The target is the mRNA interferase MazF from Pseudonocardiaceae, a member of a family of bacterial toxins that cleave RNA. The sequence used here may represent a single domain of the protein.

Target sequence: MSPLRGEIWDTNRPHLTQVLVVSGGMYNALPDVPQVLVVPVVQDDFPGGWSVAVGEGSFAVVDRISPFRKAWLTKQKRRVDTGALTDVNNALFKILATE

The binder is a nanobody (VHH) of 118 residues. Numbering runs sequentially along each chain and follows no antibody scheme.

Starting design: QVQLVESGGGLVQPGGSLRLSCVDSRSGLYLRTPNWYRQAPGKERELVAALGSDGKTNYADSVKGRFTISRDNAKNTVYLQMRDLKPEDTAVYYCNLVDIMYDEESPWGQGTQVTVSS

Here is the predicted structure of the unmutated complex.
Amino acid sequence: MSPLRGEIWDTNRPHLTQVLVVSGGMYNALPDVPQVLVVPVVQDDFPGGWSVAVGEGSFAVVDRISPFRKAWLTKQKRRVDTGALTDVNNALFKILATE
Amino acid sequence: QVQLVESGGGLVQPGGSLRLSCVDSRSGLYLRTPNWYRQAPGKERELVAALGSDGKTNYADSVKGRFTISRDNAKNTVYLQMRDLKPEDTAVYYCNLVDIMYDEESPWGQGTQVTVSS
């Protein structure tokens, strides 16, 4: 099943245990694209940069947006609420804005 | 380039305690998981302790319950608290930092010698 934007997934990576999917459903569903765009999800005492609270003591580190192989996603854990996802979008817009 | 400096080693009797420190004054601990390794003479470097981005710790079985990894983000310092030290803990101890996105390790420092003997 294709990952959806706003979902937090466990990963098979040794050091990055959770990510938030931030790419949209049309991109995520493309059959020839082996990746989605994610941001790391970390706990509250981890030194992060531009972080947004996403519930359960977790923070999305939005300035580390990155391609991430679909095959590295192991289990969908939850979906962030609309308010948290709006905060993530706003942080990304601030990072990407040029003027 | 990240440059880590380990300290706090020394000579200690069995049952004693030491606290190792590892300092990075440049980029700090930002988005990196700290790890402690050790290397005894004639042996391979082995992982001793790790502190994950999820806040969970992982310890080698031989040190579990005796060693505690921690960090002070304000000082960009990683600690390894060692208690109930045994002769088999004798080694050079190294820290490193791993970038959580790409699993890229910092270069090794000089390490700090821990010697446990009567």

The site on MazF combines strand residues Q18, P40, V42, S51, V61 and S66 with a loop running from R13 to T17 and the further loop residues Q43, D44, F46 and R64. None of the binders described here has been made or assayed, and all structures and effects on binding are computed.

In the starting design, binder Y30 and L31 of CDR1 lie against target R64, with Y30 also hydrogen-bonded to target D63. Binder S53 in CDR2 bonds to the backbone of target H15 and Q43, while CDR3 spans target R13, H15, L16, P40 and R64. Each mutant is built on, and compared with, the best design so far, called the incumbent.

If V98I/D103E is made in the starting design, the binder is predicted to bind MazF about equally well. Both CDR3 substitutions add one carbon and preserve the character of the side chain. Binder I98 rests on target H15 as valine does, and E103 keeps the salt bridge to target R13 while its packing shifts from H15 to P14. Binder Y30 loses its hydrogen bond to target D63. With no new kind of interaction gained, the starting design remains the incumbent.

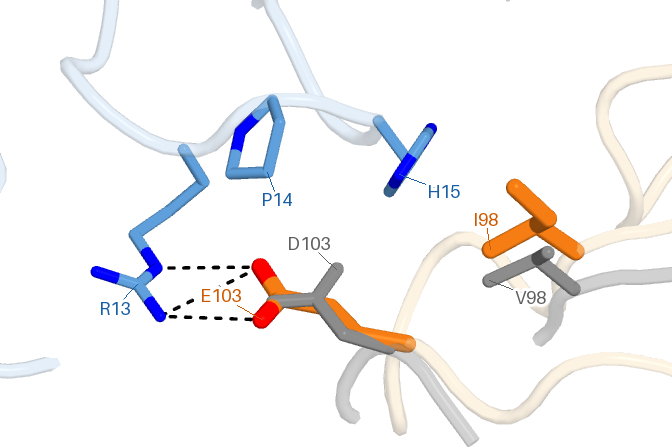
V98I/D103E beside target R13, P14 and H15, with old side chains in gray, new ones in orange and target residues in blue. The close-ups each come from a single predicted structure, whose polar contacts are dashed; the text follows the consensus of the predictions, so the two can differ.

The G55F/D103I mutant is predicted to perform worse than the incumbent. Binder G55 in CDR2 only grazes target Q43, whereas D103 pairs with target R13 and lies against H15. The mutant cannot be placed reliably on the target, so its contacts are unknown. Isoleucine cannot form a salt bridge, and phenylalanine adds considerable bulk where there was no side chain, but the two effects cannot be separated.

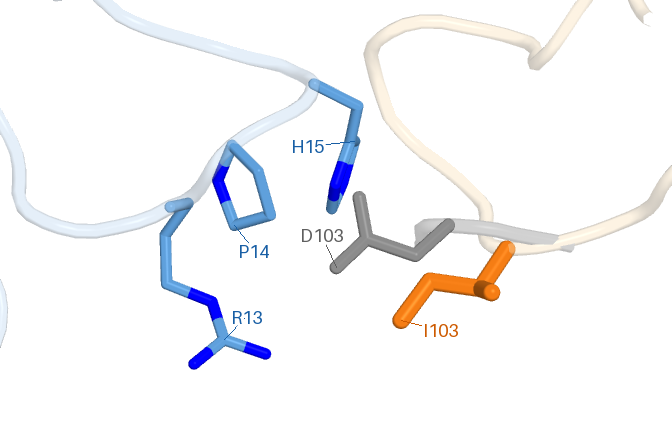
D103I with target R13, P14 and H15.

For L31F, the prediction is that binding deteriorates. Binder L31 in CDR1 sits against target V61 and R64, and with phenylalanine in its place no dependable binding arrangement emerges. Because both side chains are hydrophobic, the likelier difficulty is the size and rigidity of the aromatic ring.

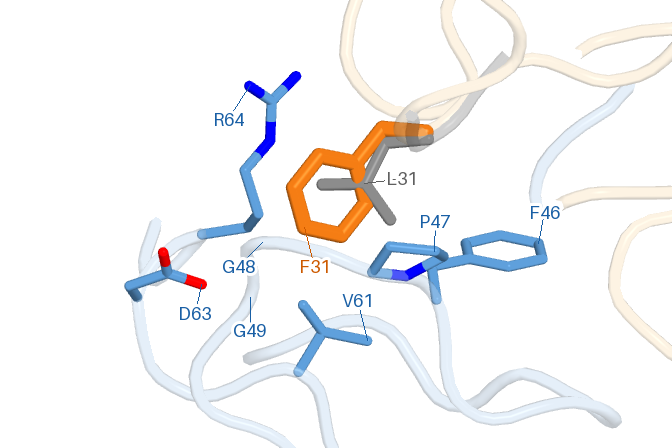
L31F among target F46, V61, D63 and R64.

Modelling of L31P indicates essentially unaltered binding. Proline keeps the leucine's contacts with target V61 and R64 and adds one with F46. Nearby, binder L29 comes to rest on target G48, while Y30 gives up its hydrogen bond to D63. A compact nonpolar residue seems to be accommodated here, but it brings no clear advantage and the incumbent retains leucine.

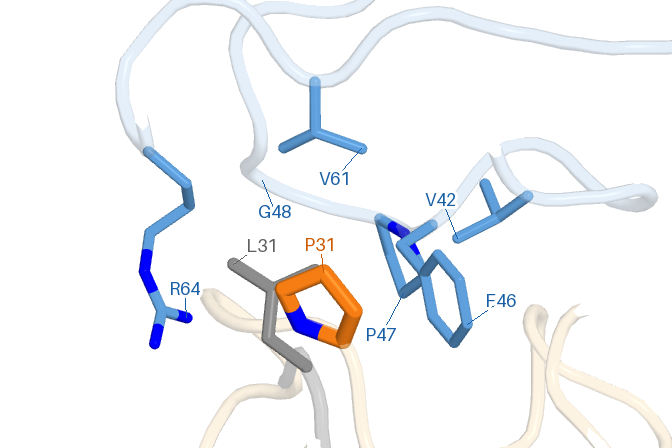
L31P among target V42, F46, V61 and R64.

Following D99S, the complex shows little change in predicted binding. Binder D99 in CDR3 forms a salt bridge with target R64, whereas serine makes no lasting contact with MazF. The bridge therefore appears dispensable in the starting design, at least when a small polar residue takes over. The substitution is not carried forward.

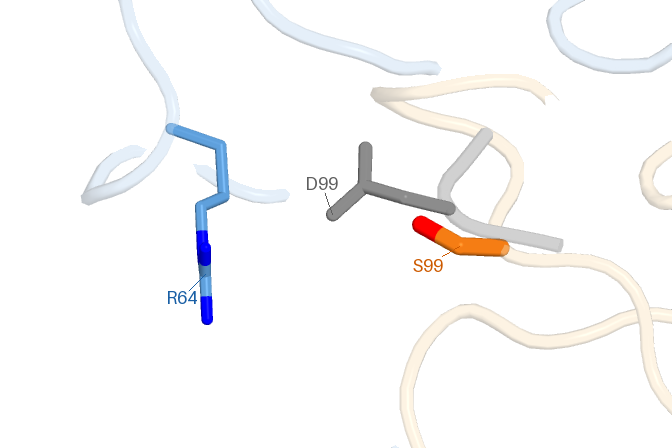
D99S with target R64.

If R32Y is made, the binder is expected to bind less well. Binder R32 in CDR1 has no persistent contact with the target, and the mutant's position on MazF is uncertain, so the contacts do not explain the loss. An indirect effect on the shape of the loop is one possibility.

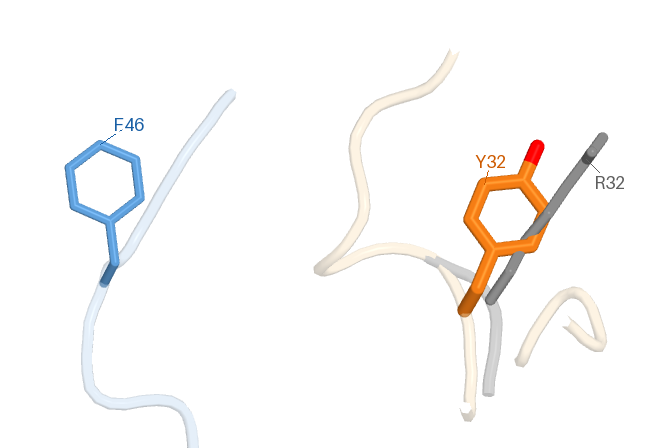
R32Y near target F46.

The V98N mutant likewise falls below the incumbent in predicted binding. Binder V98 offers a nonpolar surface to the ring of target H15, and the asparagine version yields no trustworthy model of the complex. An amide is of similar size but needs hydrogen-bond partners, which this position may not supply.

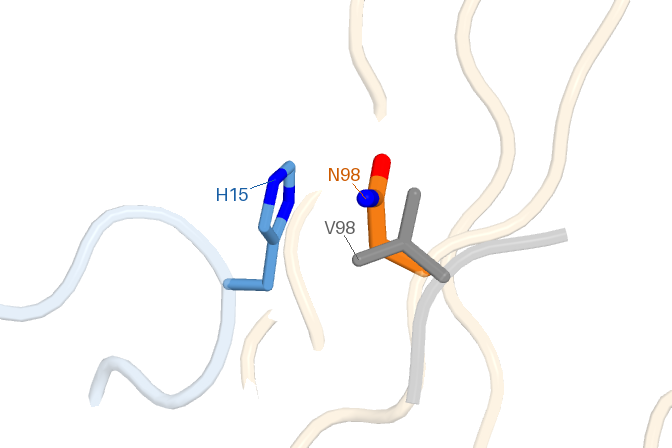
V98N with target H15.

With L31R, computed binding deteriorates. The leucine that contacts target V61 and R64 is exchanged for a long, positively charged side chain, and the binder no longer finds a well-defined placement. Putting one arginine beside another, on a partly hydrophobic surface, is plausibly unfavorable. As with phenylalanine, the extra size may also matter.

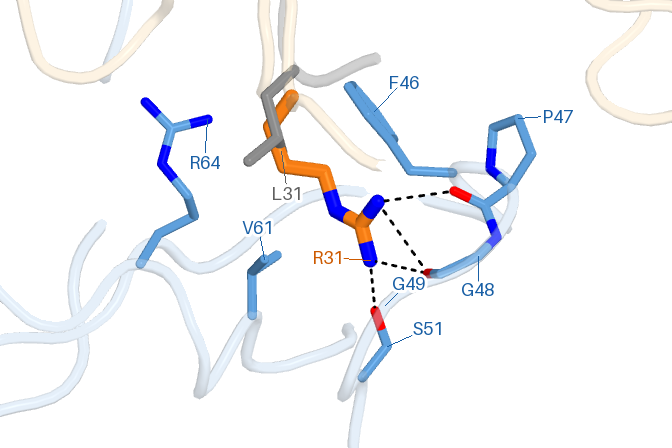
L31R among target F46, S51, V61 and R64.

The modelled result of M101Q is improved binding. Binder M101 in CDR3 makes nonpolar contacts with target L16 and P40. Glutamine instead lies along target R64 and hydrogen-bonds to its backbone, its side chain and S66. The neighboring binder residue, I100, also gains a backbone-to-backbone hydrogen bond with target L16. Glutamine has roughly the reach of methionine, but its amide can both donate and accept hydrogen bonds, which probably suits the polar groups around R64 and S66. This mutant becomes the incumbent.

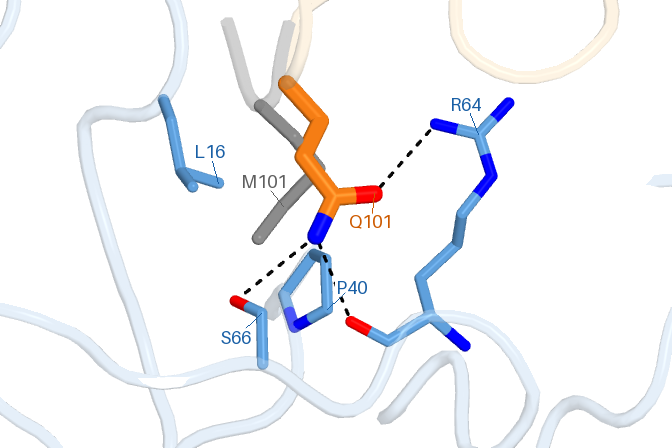
M101Q with target L16, P40, R64 and S66.

Following D99V, the complex is predicted to show impaired binding. The salt bridge to target R64 disappears, and valine makes no sustained contact of its own. Gains elsewhere do not compensate: binder Y30 meets target G48, S53 bonds to the backbone of T17, and framework residue R71 leans on F46. Since serine is tolerated in the starting design, loss of charge is an incomplete explanation. A branched nonpolar residue may suit the loop poorly, or the bridge may matter more now that Q101 also engages R64. The incumbent keeps D99.

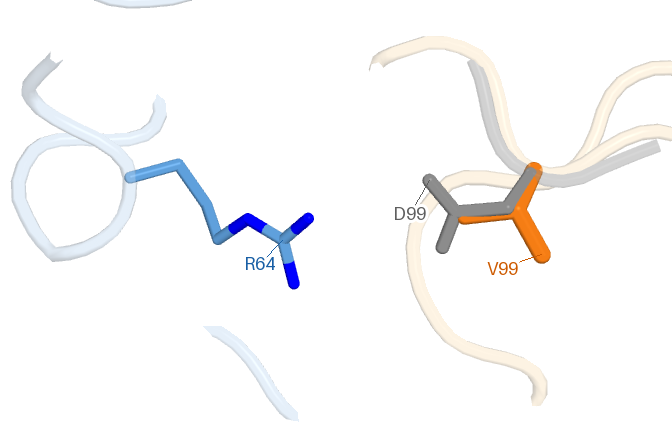
D99V with target R64.

If L31Q is made, the binder is expected to bind worse than the incumbent. The nonpolar contact of leucine with target V61 and R64 gives way to a model too uncertain to interpret. Glutamine is neither aromatic nor charged, so polarity or added length may be enough to disturb this position. Taken with the phenylalanine, arginine and proline mutants, the result suggests a requirement for a compact aliphatic side chain.

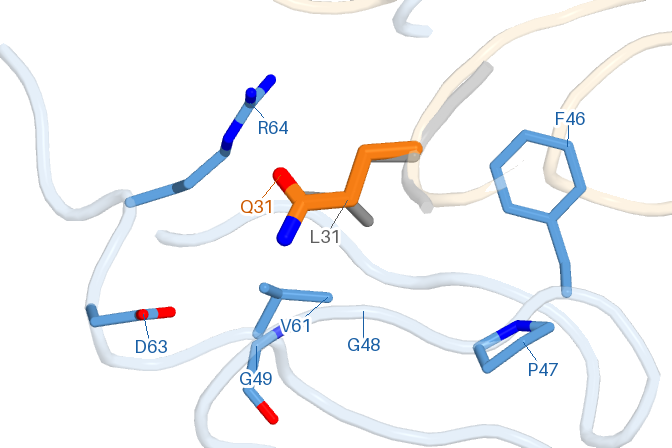
L31Q among target F46, V61, D63 and R64.

Built this time on the Q101 background, the V98I/D103E mutant is predicted to outperform the incumbent. Position 98 again contacts target H15 with either side chain. In this incumbent, however, binder D103 touches H15 without bridging to target R13, and the longer glutamate restores that salt bridge while keeping the H15 contact. This could explain why a pair that is neutral in the starting design helps here, although neither substitution is tested alone. Both are carried forward with Q101 in the new incumbent.

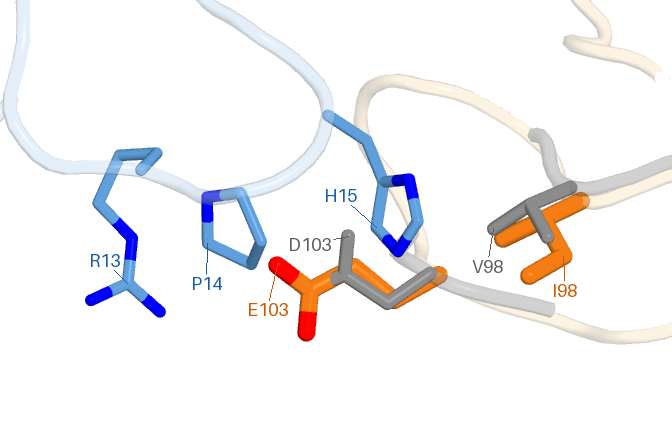
V98I/D103E on the Q101 background, with target R13, P14 and H15.

For G52N, predicted binding holds steady. Binder G52 in CDR2 has no regular contact with MazF, and asparagine merely brushes target P14. The salt bridge between binder E103 and target R13 is lost without an evident penalty, which cautions against attributing the preceding gain to that bridge alone. The incumbent keeps glycine.

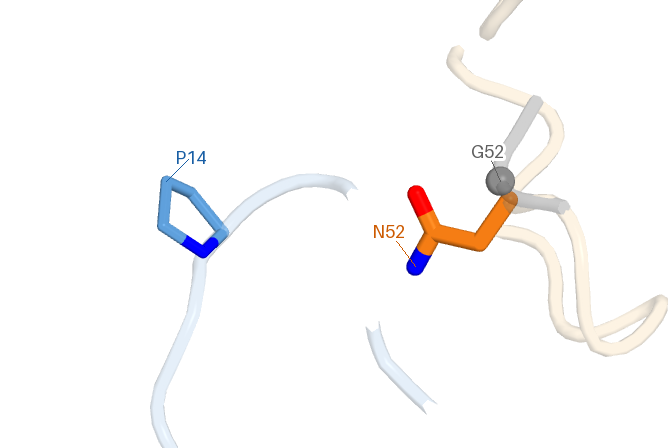
G52N near target P14.

Modelling of Y30I/Y102S indicates impaired binding. In the incumbent, binder Y30 lies against target F46 and G49 and hydrogen-bonds to D63, whereas isoleucine retains only the F46 contact. Binder Y102 in CDR3 rests on target R64, and serine leaves that contact unfilled. A new hydrogen bond from binder T33 to target H15 does not make up the difference, nor do contacts of binder Q101 with target P40 and binder E103 with target P14. Either tyrosine, or both, may be needed for the broad surface its ring provides.

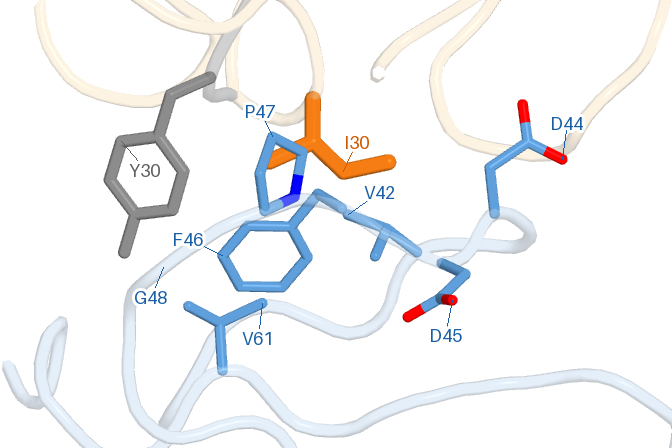
Y30I with target V42, D44, F46 and V61.

Following I100Q, the complex shows severely impaired binding in the prediction. Glutamine still contacts target H15 and L16, as isoleucine does, but the backbone hydrogen bond to L16 is gone. Binder D54 also loses its hydrogen bond to target T17, although S53 gains one to that residue and Y30 reaches target V61. The β-branched, hydrophobic isoleucine probably both complements L16 and holds the CDR3 backbone in a shape fit for pairing. The amide that helps at position 101 is thus poorly suited to the position next door.

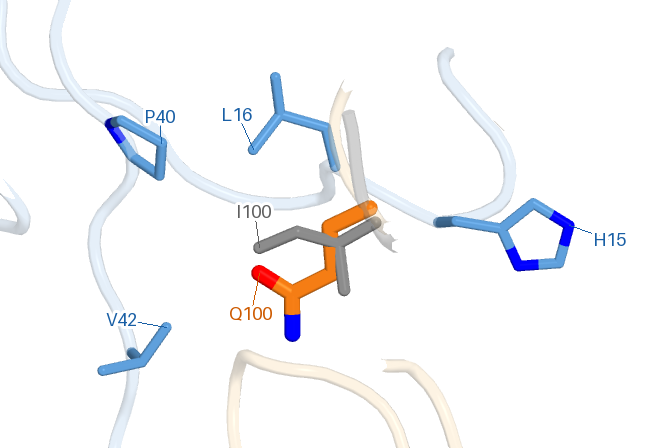
I100Q with target H15, L16, P40 and V42.

If I98L/E103L is made, the binder is predicted to bind far worse. Both leucines touch target H15, as their predecessors do, but L103 cannot form the salt bridge with target R13. The hydrogen bonds from binder D54 to target T17 and from the I100 backbone to target L16 are also lost. Since the bridge disappears harmlessly in G52N, this wider loosening along the target loop may be the more important change. It cannot be assigned to either substitution individually.

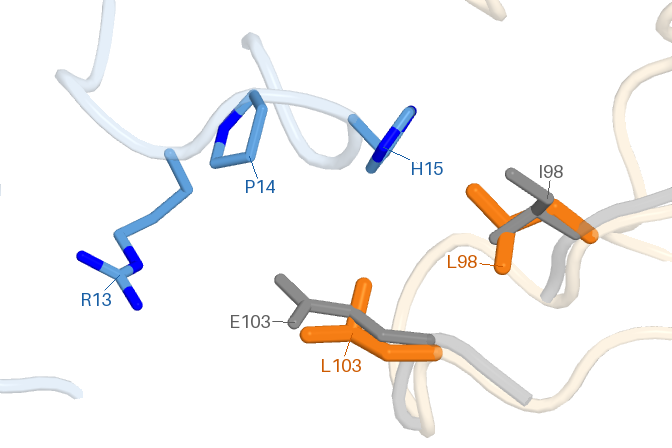
I98L/E103L with target R13, P14 and H15.

The P34A mutant is predicted to perform better than the incumbent. Neither proline nor alanine at this CDR1 position makes a stable contact with MazF. The adjacent binder residue, T33, gains a hydrogen bond to target H15, while binder S53 loses its bond to the H15 backbone. The effect is presumably indirect, with removal of the proline ring letting the loop settle differently, though this exchange of contacts does not by itself establish the cause. The mutant becomes the incumbent.

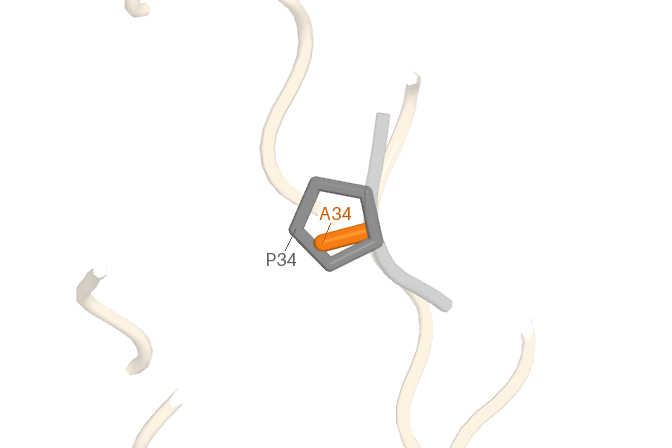
P34A, with no target residue close enough to be drawn.

With D99G, computed binding deteriorates sharply. Glycine removes the salt bridge to target R64, and the complex can no longer be modelled with confidence. It also adds flexibility beside I100 and Q101, whose hydrogen bonds likely depend on the shape of the backbone. Serine, valine and glycine all forfeit the bridge yet fare differently, so loop conformation or the differing backgrounds probably matter as well as charge. D99 is retained.

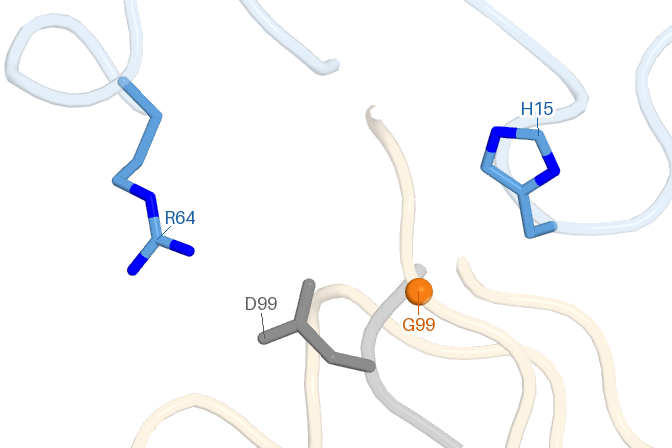
D99G with target H15 and R64.

The best design overall carries P34A/V98I/M101Q/D103E. It is predicted to bind far better than the starting design, and its interface is modelled with confidence.

Final design: QVQLVESGGGLVQPGGSLRLSCVDSRSGLYLRTANWYRQAPGKERELVAALGSDGKTNYADSVKGRFTISRDNAKNTVYLQMRDLKPEDTAVYYCNLIDIQYEEESPWGQGTQVTVSS

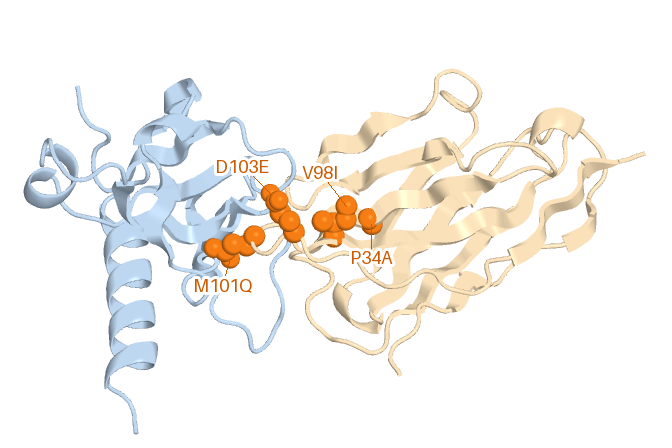
The whole final complex, with the target in pale blue, the binder in pale orange and the side chains that differ from the start as orange spheres.

The predictions favor a binder that engages both the H15–L16 loop and the region around R64 of MazF. On the loop side, they favor β-branched hydrophobic residues at binder positions 98 and 100, with the backbone of I100 paired to target L16. Binder T33 and D54 add hydrogen bonds to target H15 and T17, and alanine is preferred to proline at position 34. Glutamate at 103 is favored in combination with I98 and Q101, although its bridge to target R13 is not among the contacts of the final model.

Around target R64, the preferred arrangement is a glutamine at binder position 101 that also bonds to target S66, an aspartate at 99 for the salt bridge, and a compact aliphatic residue at 31 that also covers target V61. The tyrosines at 102 and 30, against target R64 and F46 respectively, are best kept. Binder S53 pairs with the backbone of target Q43, and framework residues R71 and N73 engage target D44, although no substitution tests these positions.

The predictions argue against aromatic, charged or polar replacements at binder position 31, tyrosine at 32, amides at 98 or 100, and valine or glycine at 99. Hydrophobic residues at 103 also fare poorly, though only ever alongside a second substitution.